# An antibody Fv against a helical face of a Lacimicrobium GTP-binding protein

The target was a GTP-binding protein from Lacimicrobium, or possibly one domain of it. The site was mostly helical, mixing exposed leucines with charged and polar side chains.

Target sequence: MPLEKHPLQNEFPQHQSRIQQLHASNDNFARLSDKYHQLDKEIFEIEQQKLINDENYLEQLKLRRLQLKDQLYHMLDKDLT

Starting Fv: VH: QVQLVQSGAEVKKPGSSVKVSCKASGGTINLLAISWVRQAPGQGLEWMGWIDQLFDKDNYAQKFQGRVIITADESSNTAYMELNSLKSEDTAVYYCAKIIDFSSPSSPTIKKIVLDIWGQGTMVTVSS VL: DIVLTQTPLSLPVSLGDQASISCRSSQSLLDSDGNTYLHWYLQKPGQSPKLLIYKVSNRFSGVPDRFSGSGSGTDFTLKISRVEAEDLGVYFCSQGLTDSEVTFGAGTKLELK

The two are predicted to dock like this:
């Protein structure tokens, strides 16, 4: 796969202002969003090294990134009417 | 490769507490879920609980509710299990283990627990 | 509470034998996602447990193909096609269907005759 980061803003381009608003107003969203970016950063760094010697760990991180992205989406969706 | 290295053996008196550490290497504790399991001498395995720092969640087996506290510290990359009010029947080897998460993305709060990487174990002996 | 009953509790073998270990659950381990959450661990003498098989039949990384798992619903089997010395130890089945209850079978000790 090509190396790239998956920042939350790029994953939900239609919600960029809502992400900023919810990050400022909802402590739980802010905390989970920060963990999403920490997770995304670690995945990027592992893949950048090209010496992947723990494929199980990387695959688990990618699954957890997807799970966290989905949870953040549902928080954004609930905030909309 | 993720590895879990536990603190050394402990001898404790009844009524005291023990805190066992589980240091991660090759992975980041803040991004993992860690479970604790114990094994009394000559006995089977008994699940105690888990912590998931990514989602700020933990859960405990009903048997240990109120006596066990599972925590993690990002700065030391270490998980901890503290067991209070020790009794002789708490004499066991205590293991930390990494959870492989197979949960659906649409239900991240319901964890399917499988333990892929185990620490080496910590013998805790409770005797007067 | 989901009870896992392993049989036999002790399985004496000669090297090269086929071995078969049964695990029976008090209720179905099939989840609504279509997966069945029954797992097998091996604890060699003096070691911590190691994951062998997850979700009934999937061999974990590095596990030899002489290990195979099968079953559905409540009845599960671990088979070793040709027992080797490094296979000796205690085998545990485990269920992790929910995040609030993880249970293990009592174990099956695979040992030399």

All structures and binding effects described here were computed, not measured. Numbering runs sequentially along each chain. Binder residues are marked heavy or light, and all others belong to the target.

At the start, heavy Leu31 and Leu54 lay against the patch around Leu39, while heavy Phe55 covered Gln67, Leu68 and Gln71. Heavy Asp52 and Asp101 both formed salt bridges with Arg64. Each trial made a few swaps in the current lead, initially this Fv.

## The Tyr57 edge and Arg64

In trial 1, heavy G27R with light F60G came out far behind in the prediction. Heavy Gly27 had only grazed Glu42 and Tyr57, and light Phe60 had rested on Asn56. The variant had no reliable pose, so crowding by the arginine and loss of the ring both remained possible causes.

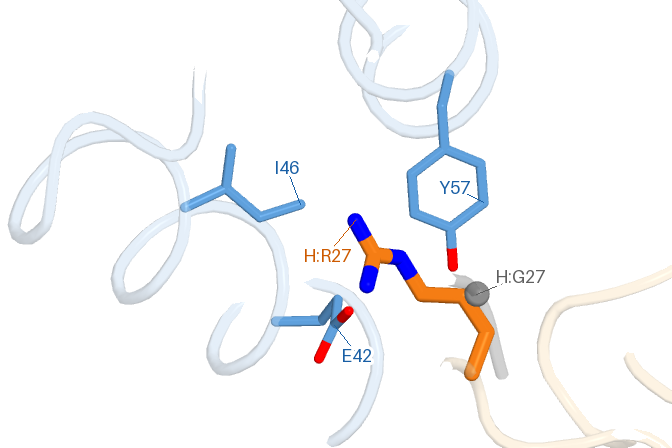
Heavy G27R near target Glu42, Ile46 and Tyr57, with the old side chain gray, the new one orange and target residues blue. The close-ups each come from a single predicted structure, whose polar contacts are dashed; the description keeps to bonds found in a majority of the models.

Trial 2, heavy D101F/S103K, outperformed the starting Fv in silico. Heavy Phe101 kept the backbone hydrogen bond to Gln60 but traded the salt bridge for packing against Arg64, whose long side chain and flat guanidinium suit an aromatic ring. Heavy Lys103 settled on Leu63, which the serine had hardly reached. Together these apparently outweighed the lost packing of heavy Ile100 on Gln60 and heavy Pro105 on Leu66. This design became the current lead.

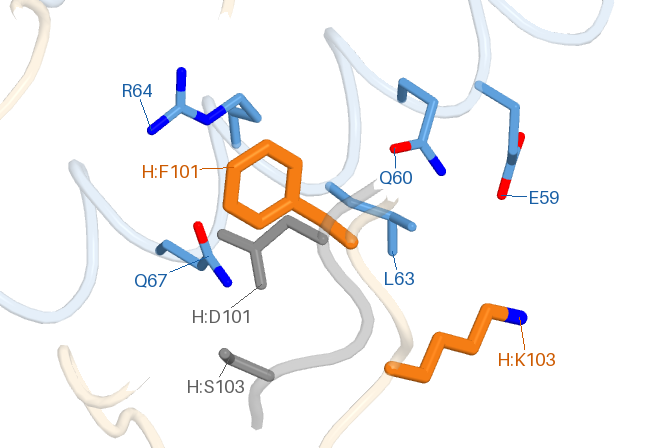
Heavy D101F/S103K beside target Gln60, Leu63, Arg64 and Gln67.

## The patch around Leu39

Heavy L31I/L54S/K111W, in trial 3, was computed to be strongly unfavorable, and no dependable complex emerged. Heavy Leu31 had packed against Gln38, Leu39, Glu42 and Leu61, and heavy Leu54 against Lys35, Arg64 and Leu68, whereas heavy Lys111 had no stable contact. Reshaping one leucine and shrinking the other may have undone the nonpolar center of the interface.

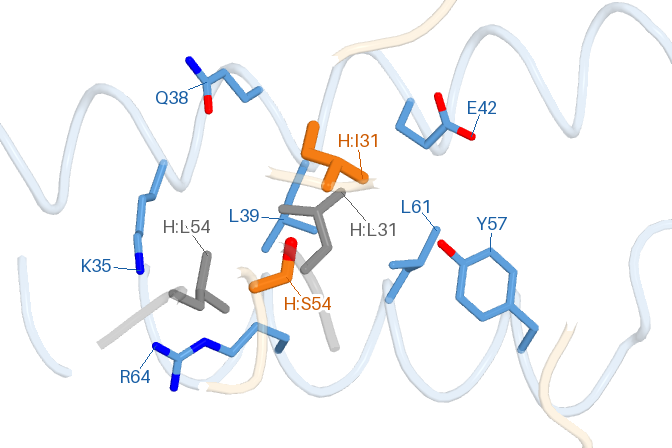
Heavy L31I/L54S with target Lys35, Leu39, Leu61 and Arg64.

Trial 4 combined heavy L31V/D52E/F101Y and underperformed badly in silico. Valine is shorter than the leucine that reached Leu39 and Leu61, and the other swaps altered both the salt bridge and the ring at Arg64. Without a trustworthy pose, their effects could not be separated.

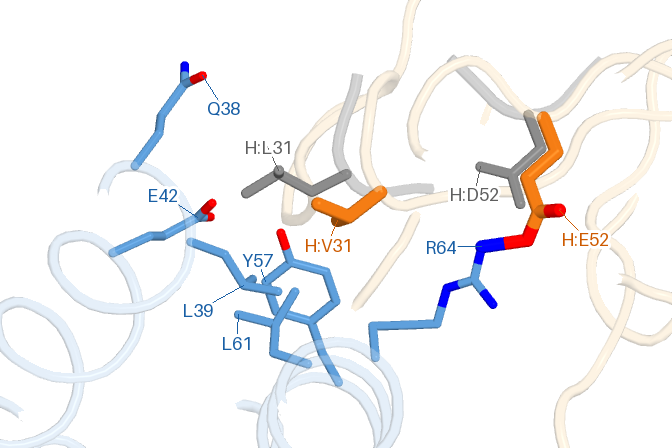
Heavy L31V/D52E with target Leu39, Leu61 and Arg64.

The prediction put trial 5, heavy L54D/D56E, far behind, with the Fv's placement uncertain. Heavy Asp56 had paired with Arg31 and Lys35, and glutamate preserved its charge. The more drastic swap put a carboxylate where heavy Leu54 had covered Leu68, probably a costly place to bury a charge despite the basic residues nearby.

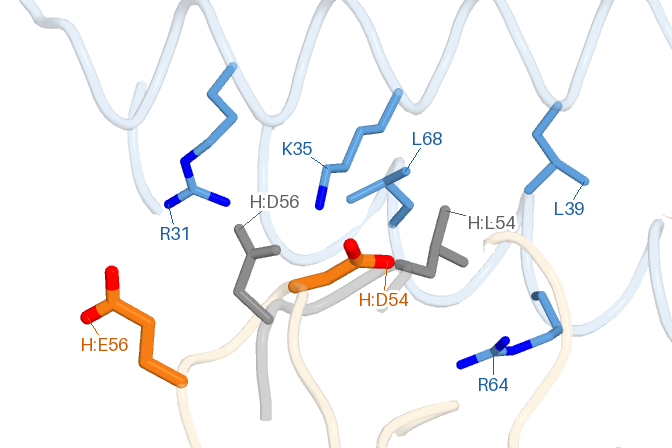
Heavy L54D/D56E, laid onto the earlier pose, near target Arg31, Lys35, Arg64 and Leu68.

## From Tyr57 along the helix to Gln71

Heavy L32M/I99L came out level with the current lead in the prediction for trial 6, and was not kept. Heavy Met32 lay on Tyr57 as the leucine had, and heavy position 99 still only brushed Gln60. Both swaps preserved nonpolar character and roughly preserved size.

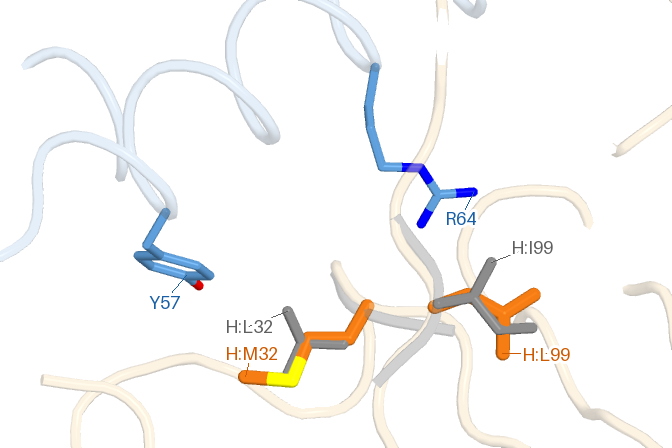
Heavy L32M/I99L with target Tyr57 and Arg64.

In trial 7, heavy K103Y/T109Q was computed to be about neutral. Heavy Tyr103 exchanged the lysine's contact with Leu63 for packing on Leu66 and Gln67 and a hydrogen bond to Asp70. Heavy Phe101 spread onto Leu63 and Gln67, the backbone of heavy Ser104 bonded to Gln67, and heavy position 109 stayed marginal to Gln71. The added contacts brought no predicted gain, so the current lead stood.

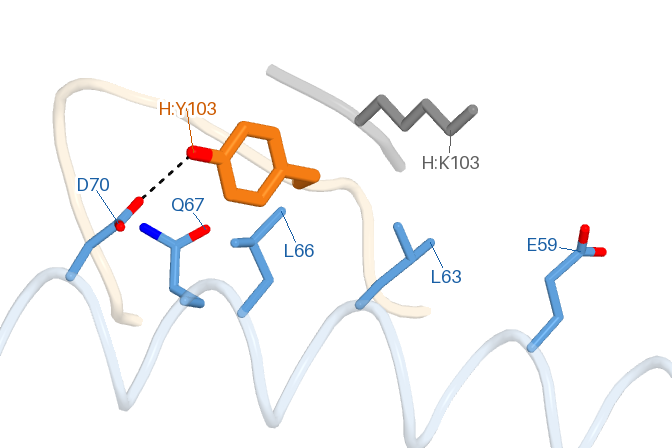
Heavy K103Y beside target Leu63, Leu66, Gln67 and Asp70.

Trial 8, heavy T28H/L32Y/F55N, underperformed by a wide margin in silico and gave no credible pose. Heavy Thr28 had hydrogen-bonded to Glu42 and, through a backbone bond, to Tyr57, on which heavy Leu32 also rested. Larger rings may not have fitted there, and asparagine could hardly replace the cover that heavy Phe55 gave Leu68.

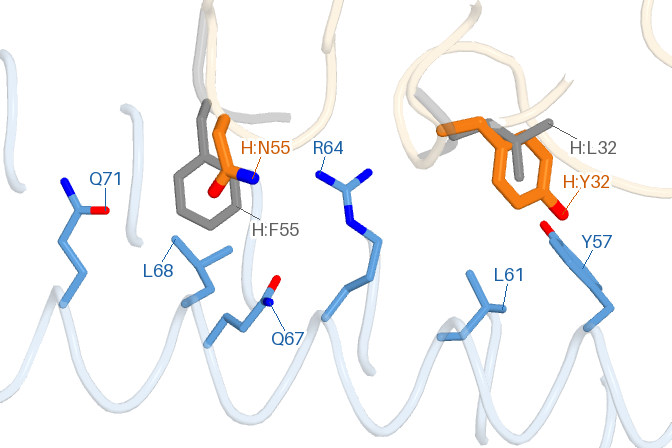
Heavy F55N/L32Y, laid onto the earlier pose, with target Tyr57, Gln67, Leu68 and Gln71.

Heavy G26D/F101Y came out behind in the prediction for trial 9. Heavy Tyr101 retained the contacts with Gln60 and Arg64, added packing on Leu63 and Gln67, and hydrogen-bonded to Gln67, which heavy Phe55 stopped touching. Heavy Asp26, like the glycine, merely skimmed Tyr57. The contacts did not readily explain the loss.

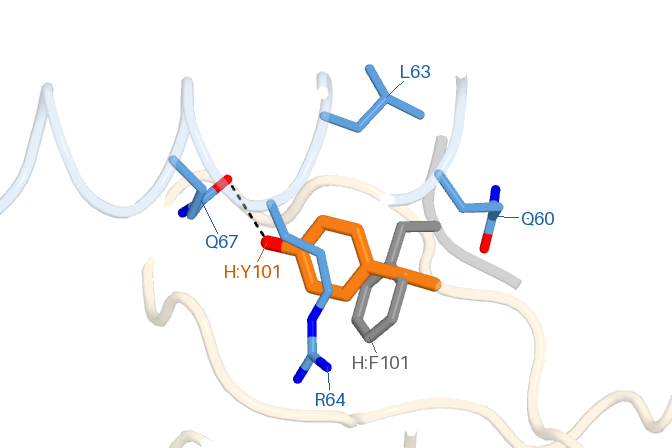
Heavy F101Y among target Gln60, Leu63, Arg64 and Gln67.

## Heavy CDR2 and the Asn56 rim

For trial 10, heavy L54E with light S61L was computed to be highly unfavorable, leaving the pose unresolved. Light Ser61 had been at the fringe of Asn56, while heavy Leu54 had sat among Lys35, Arg64 and Leu68. As with aspartate, an acid probably could not substitute for that packing.

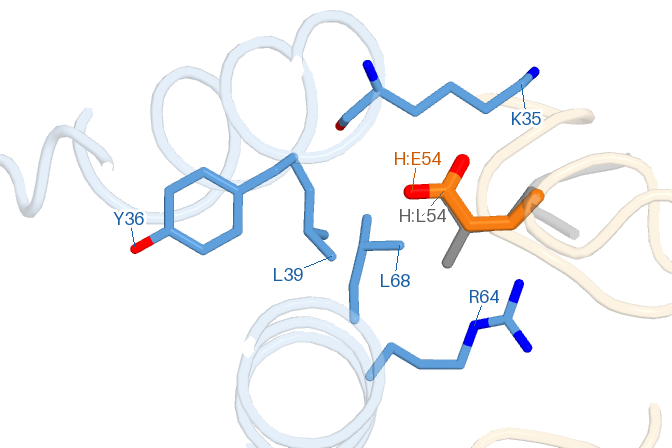
Heavy L54E near target Lys35, Leu39, Arg64 and Leu68.

Trial 11 brought heavy G27N/D52Y/T109G, which fell far behind in the prediction and could not be placed with confidence. Tyrosine removed the charge with which heavy Asp52 had held Arg64. The other two positions had made only glancing contacts, although heavy Gly27 may have mattered for loop shape.

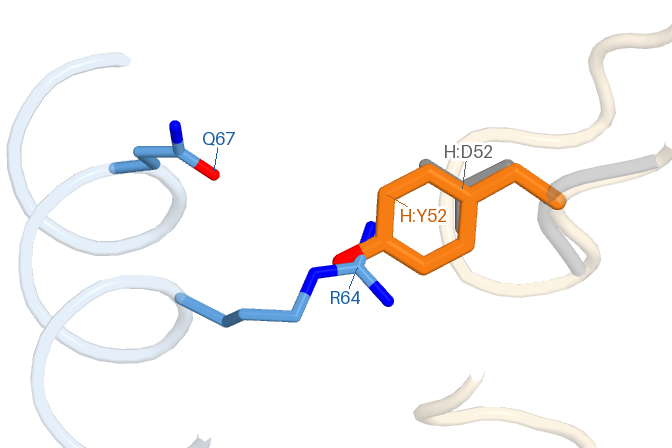
Heavy D52Y, laid onto the earlier pose, beside target Arg64 and Gln67.

Heavy L31F/I100R with light N58D, in trial 12, was computed to be favorable. Heavy Phe31 kept the leucine's packing on Gln38, Leu39, Glu42 and Leu61 and its backbone hydrogen bond to Arg64, perhaps filling the space more fully. Heavy Arg100 reached Asn56 with a hydrogen bond, where isoleucine had only brushed Gln60. Light position 58 had no lasting contact before or after, and heavy Glu74 lost its bond to Gln38. All three swaps passed into the current lead.

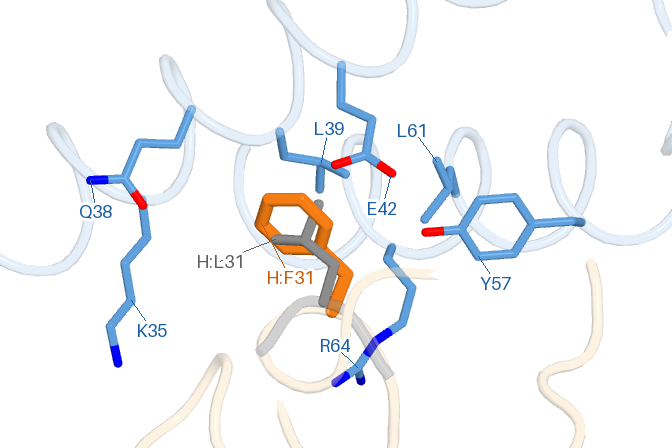
Heavy L31F against target Gln38, Leu39, Glu42 and Leu61.

In trial 13, heavy L54F/I99K/R100Y underperformed severely in silico. Heavy Phe54 kept the leucine's packing partners and added Leu39, but lost a backbone hydrogen bond to Lys35. Heavy Tyr100 gave up Asn56 to lie on Gln60, which also gained a hydrogen bond from heavy Lys98, while heavy Lys99 remained barely in contact. These modest shifts did not explain so large a drop, though the ring at heavy position 54 may have fitted poorly.

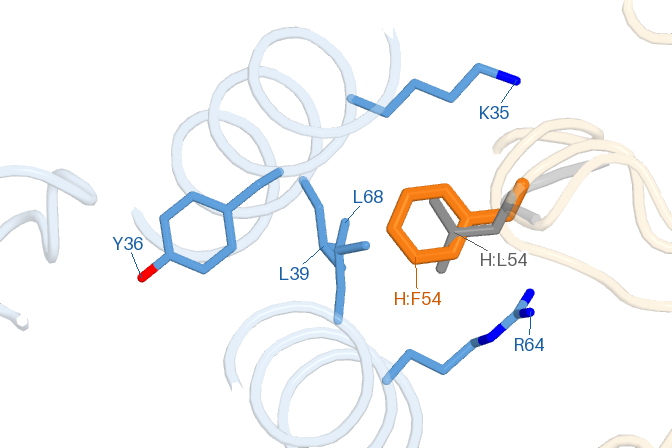
Heavy L54F with target Lys35, Leu39, Arg64 and Leu68.

Trial 14, heavy D52E/F55Y/I99F, was computed to be unfavorable. Heavy Glu52 kept the Arg64 salt bridge and added packing there, but heavy Tyr55 left Arg64 and Gln67 for target Leu32, still touching Leu68 and Gln71. Heavy Phe99 stayed peripheral. New backbone bonds formed to Arg31 and Gln67, while heavy Leu32 lost Tyr57, heavy Gln53 lost Lys35 and heavy Asp56 lost Arg31. The slightly longer side chains may have nudged CDR2 out of position.

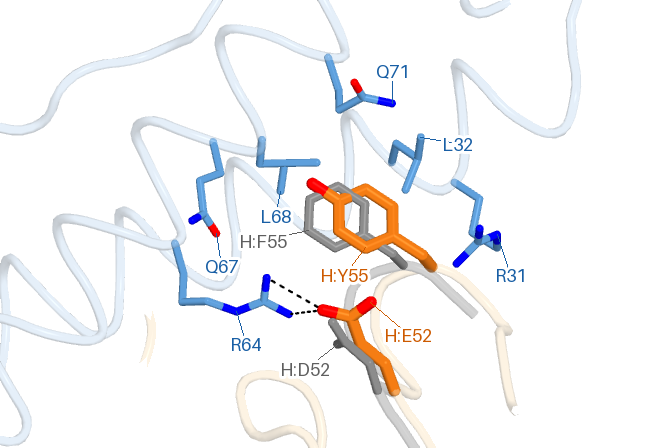
Heavy F55Y/D52E with target Leu32, Arg64, Gln67, Leu68 and Gln71.

## Heavy CDR3 and CDR1

Heavy S106G/S107G/I110L, in trial 15, neither outperformed nor underperformed in silico and was set aside. Of these positions, only heavy Ser107 had even grazed the target, at Gln67, and none held a contact afterward. Heavy Leu32 slipped off Tyr57 with no evident net cost.

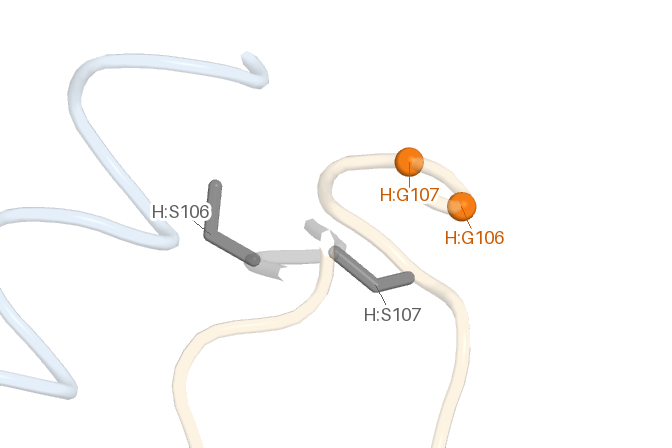
Heavy S107G/S106G, with the old binder laid onto the new pose and no target residue close enough to draw.

Trial 16, heavy N30S/F31W, came out ahead in the prediction and took over as the current lead. Heavy Trp31 kept Gln38, Leu39, Leu61 and the backbone bond to Arg64, reached Lys35, and now hydrogen-bonded to Glu42. An indole offers both a broad face and an NH donor, which plausibly suited this mixed pocket. Heavy Ser30 just brushed Lys35, where asparagine had made no stable contact, and its share could not be isolated.

The surroundings shifted too. Heavy Glu74 paired with Lys35, heavy Phe55 reached target Leu32, and heavy Leu54 gained a backbone bond to Arg31. The links from heavy Leu32 to Tyr57, heavy Gln53 to Lys35 and heavy Asp56 to Arg31 lapsed. Several of these shifts had also appeared in trial 14, so they probably did not account for the gain.

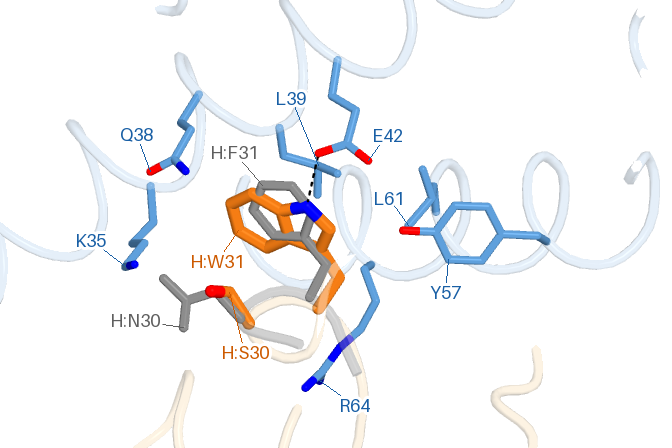
Heavy F31W/N30S with target Lys35, Gln38, Leu39, Glu42 and Leu61.

In trial 17, heavy R100K/F102Q was computed to make little difference, and the current lead stayed. Heavy Arg100 had by then been bonding to Asn56 and forming a salt bridge with Glu59, whereas the lysine only skimmed Gln60. Heavy position 102 remained at the edge of Leu63. These polar rim contacts seemed dispensable, perhaps because water competes well for them.

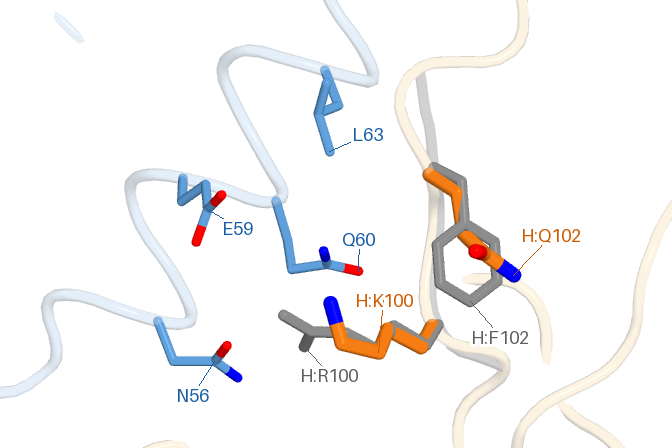
Heavy R100K/F102Q near target Asn56, Glu59, Gln60 and Leu63.

Heavy W31M/F101S underperformed in silico in trial 18 and was dropped. Heavy Met31 held Gln38, Leu39 and the backbone bond to Arg64 but lost Lys35, Leu61 and the Glu42 hydrogen bond. Heavy Ser101 kept Leu63 and the backbone bond to Gln60 but no longer packed on Gln60 or Arg64, and heavy Phe55 also left Arg64. Restored contacts with Tyr57 and Arg31 apparently did not make up for the two rings.

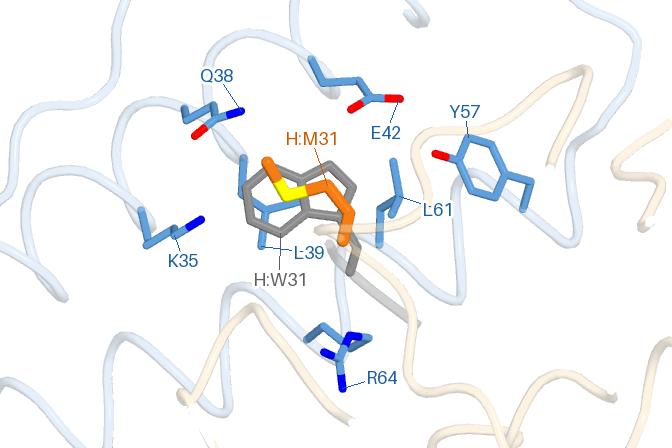
Heavy W31M with target Lys35, Leu39, Glu42, Leu61 and Arg64.

## The whole interface

The best design came from trial 16 and carried heavy N30S/L31W/I100R/D101F/S103K with light N58D. It came out far ahead of the starting Fv in the prediction, with a confidently modelled interface.

Final Fv: VH: QVQLVQSGAEVKKPGSSVKVSCKASGGTISWLAISWVRQAPGQGLEWMGWIDQLFDKDNYAQKFQGRVIITADESSNTAYMELNSLKSEDTAVYYCAKIRFFKSPSSPTIKKIVLDIWGQGTMVTVSS VL: DIVLTQTPLSLPVSLGDQASISCRSSQSLLDSDGNTYLHWYLQKPGQSPKLLIYKVSDRFSGVPDRFSGSGSGTDFTLKISRVEAEDLGVYFCSQGLTDSEVTFGAGTKLELK

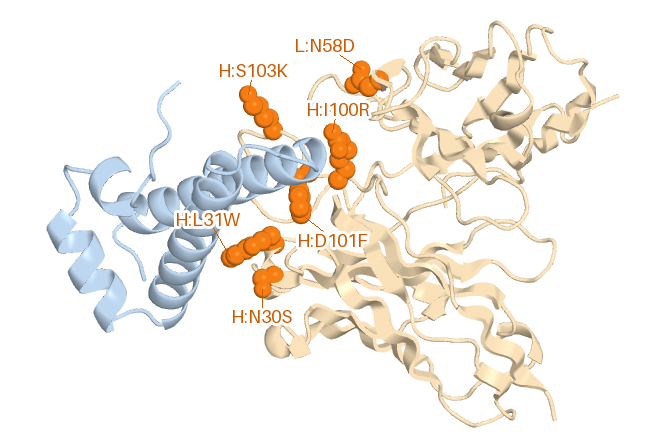
The final complex, with the target pale blue, the binder pale orange and side chains that differ from the start as orange spheres.

Because swaps always came in groups, preferences at single positions are inferences. The predictions favored a large aromatic at heavy 31, best represented by tryptophan, covering Leu39 and Leu61 and donating a hydrogen bond to Glu42. Around Arg64 they favored one short acid, heavy Asp52, together with phenylalanines at heavy 55 and 101. They also favored keeping heavy Leu54 against Lys35 and Leu68, since every variant with a small, acidic or aromatic residue there fell far behind. Heavy Thr28 and light Phe60 held the edge at Glu42, Tyr57 and Asn56 and seemed worth retaining.

The predictions argued against isoleucine, valine or methionine at heavy 31, tyrosine in place of either phenylalanine, and replacing heavy Gly27. Heavy 103 and the outer part of CDR3 were more tolerant, and extra polar contacts there brought no computed benefit. Overall, they favored well-fitted nonpolar and aromatic side chains over the target's exposed leucines and Arg64.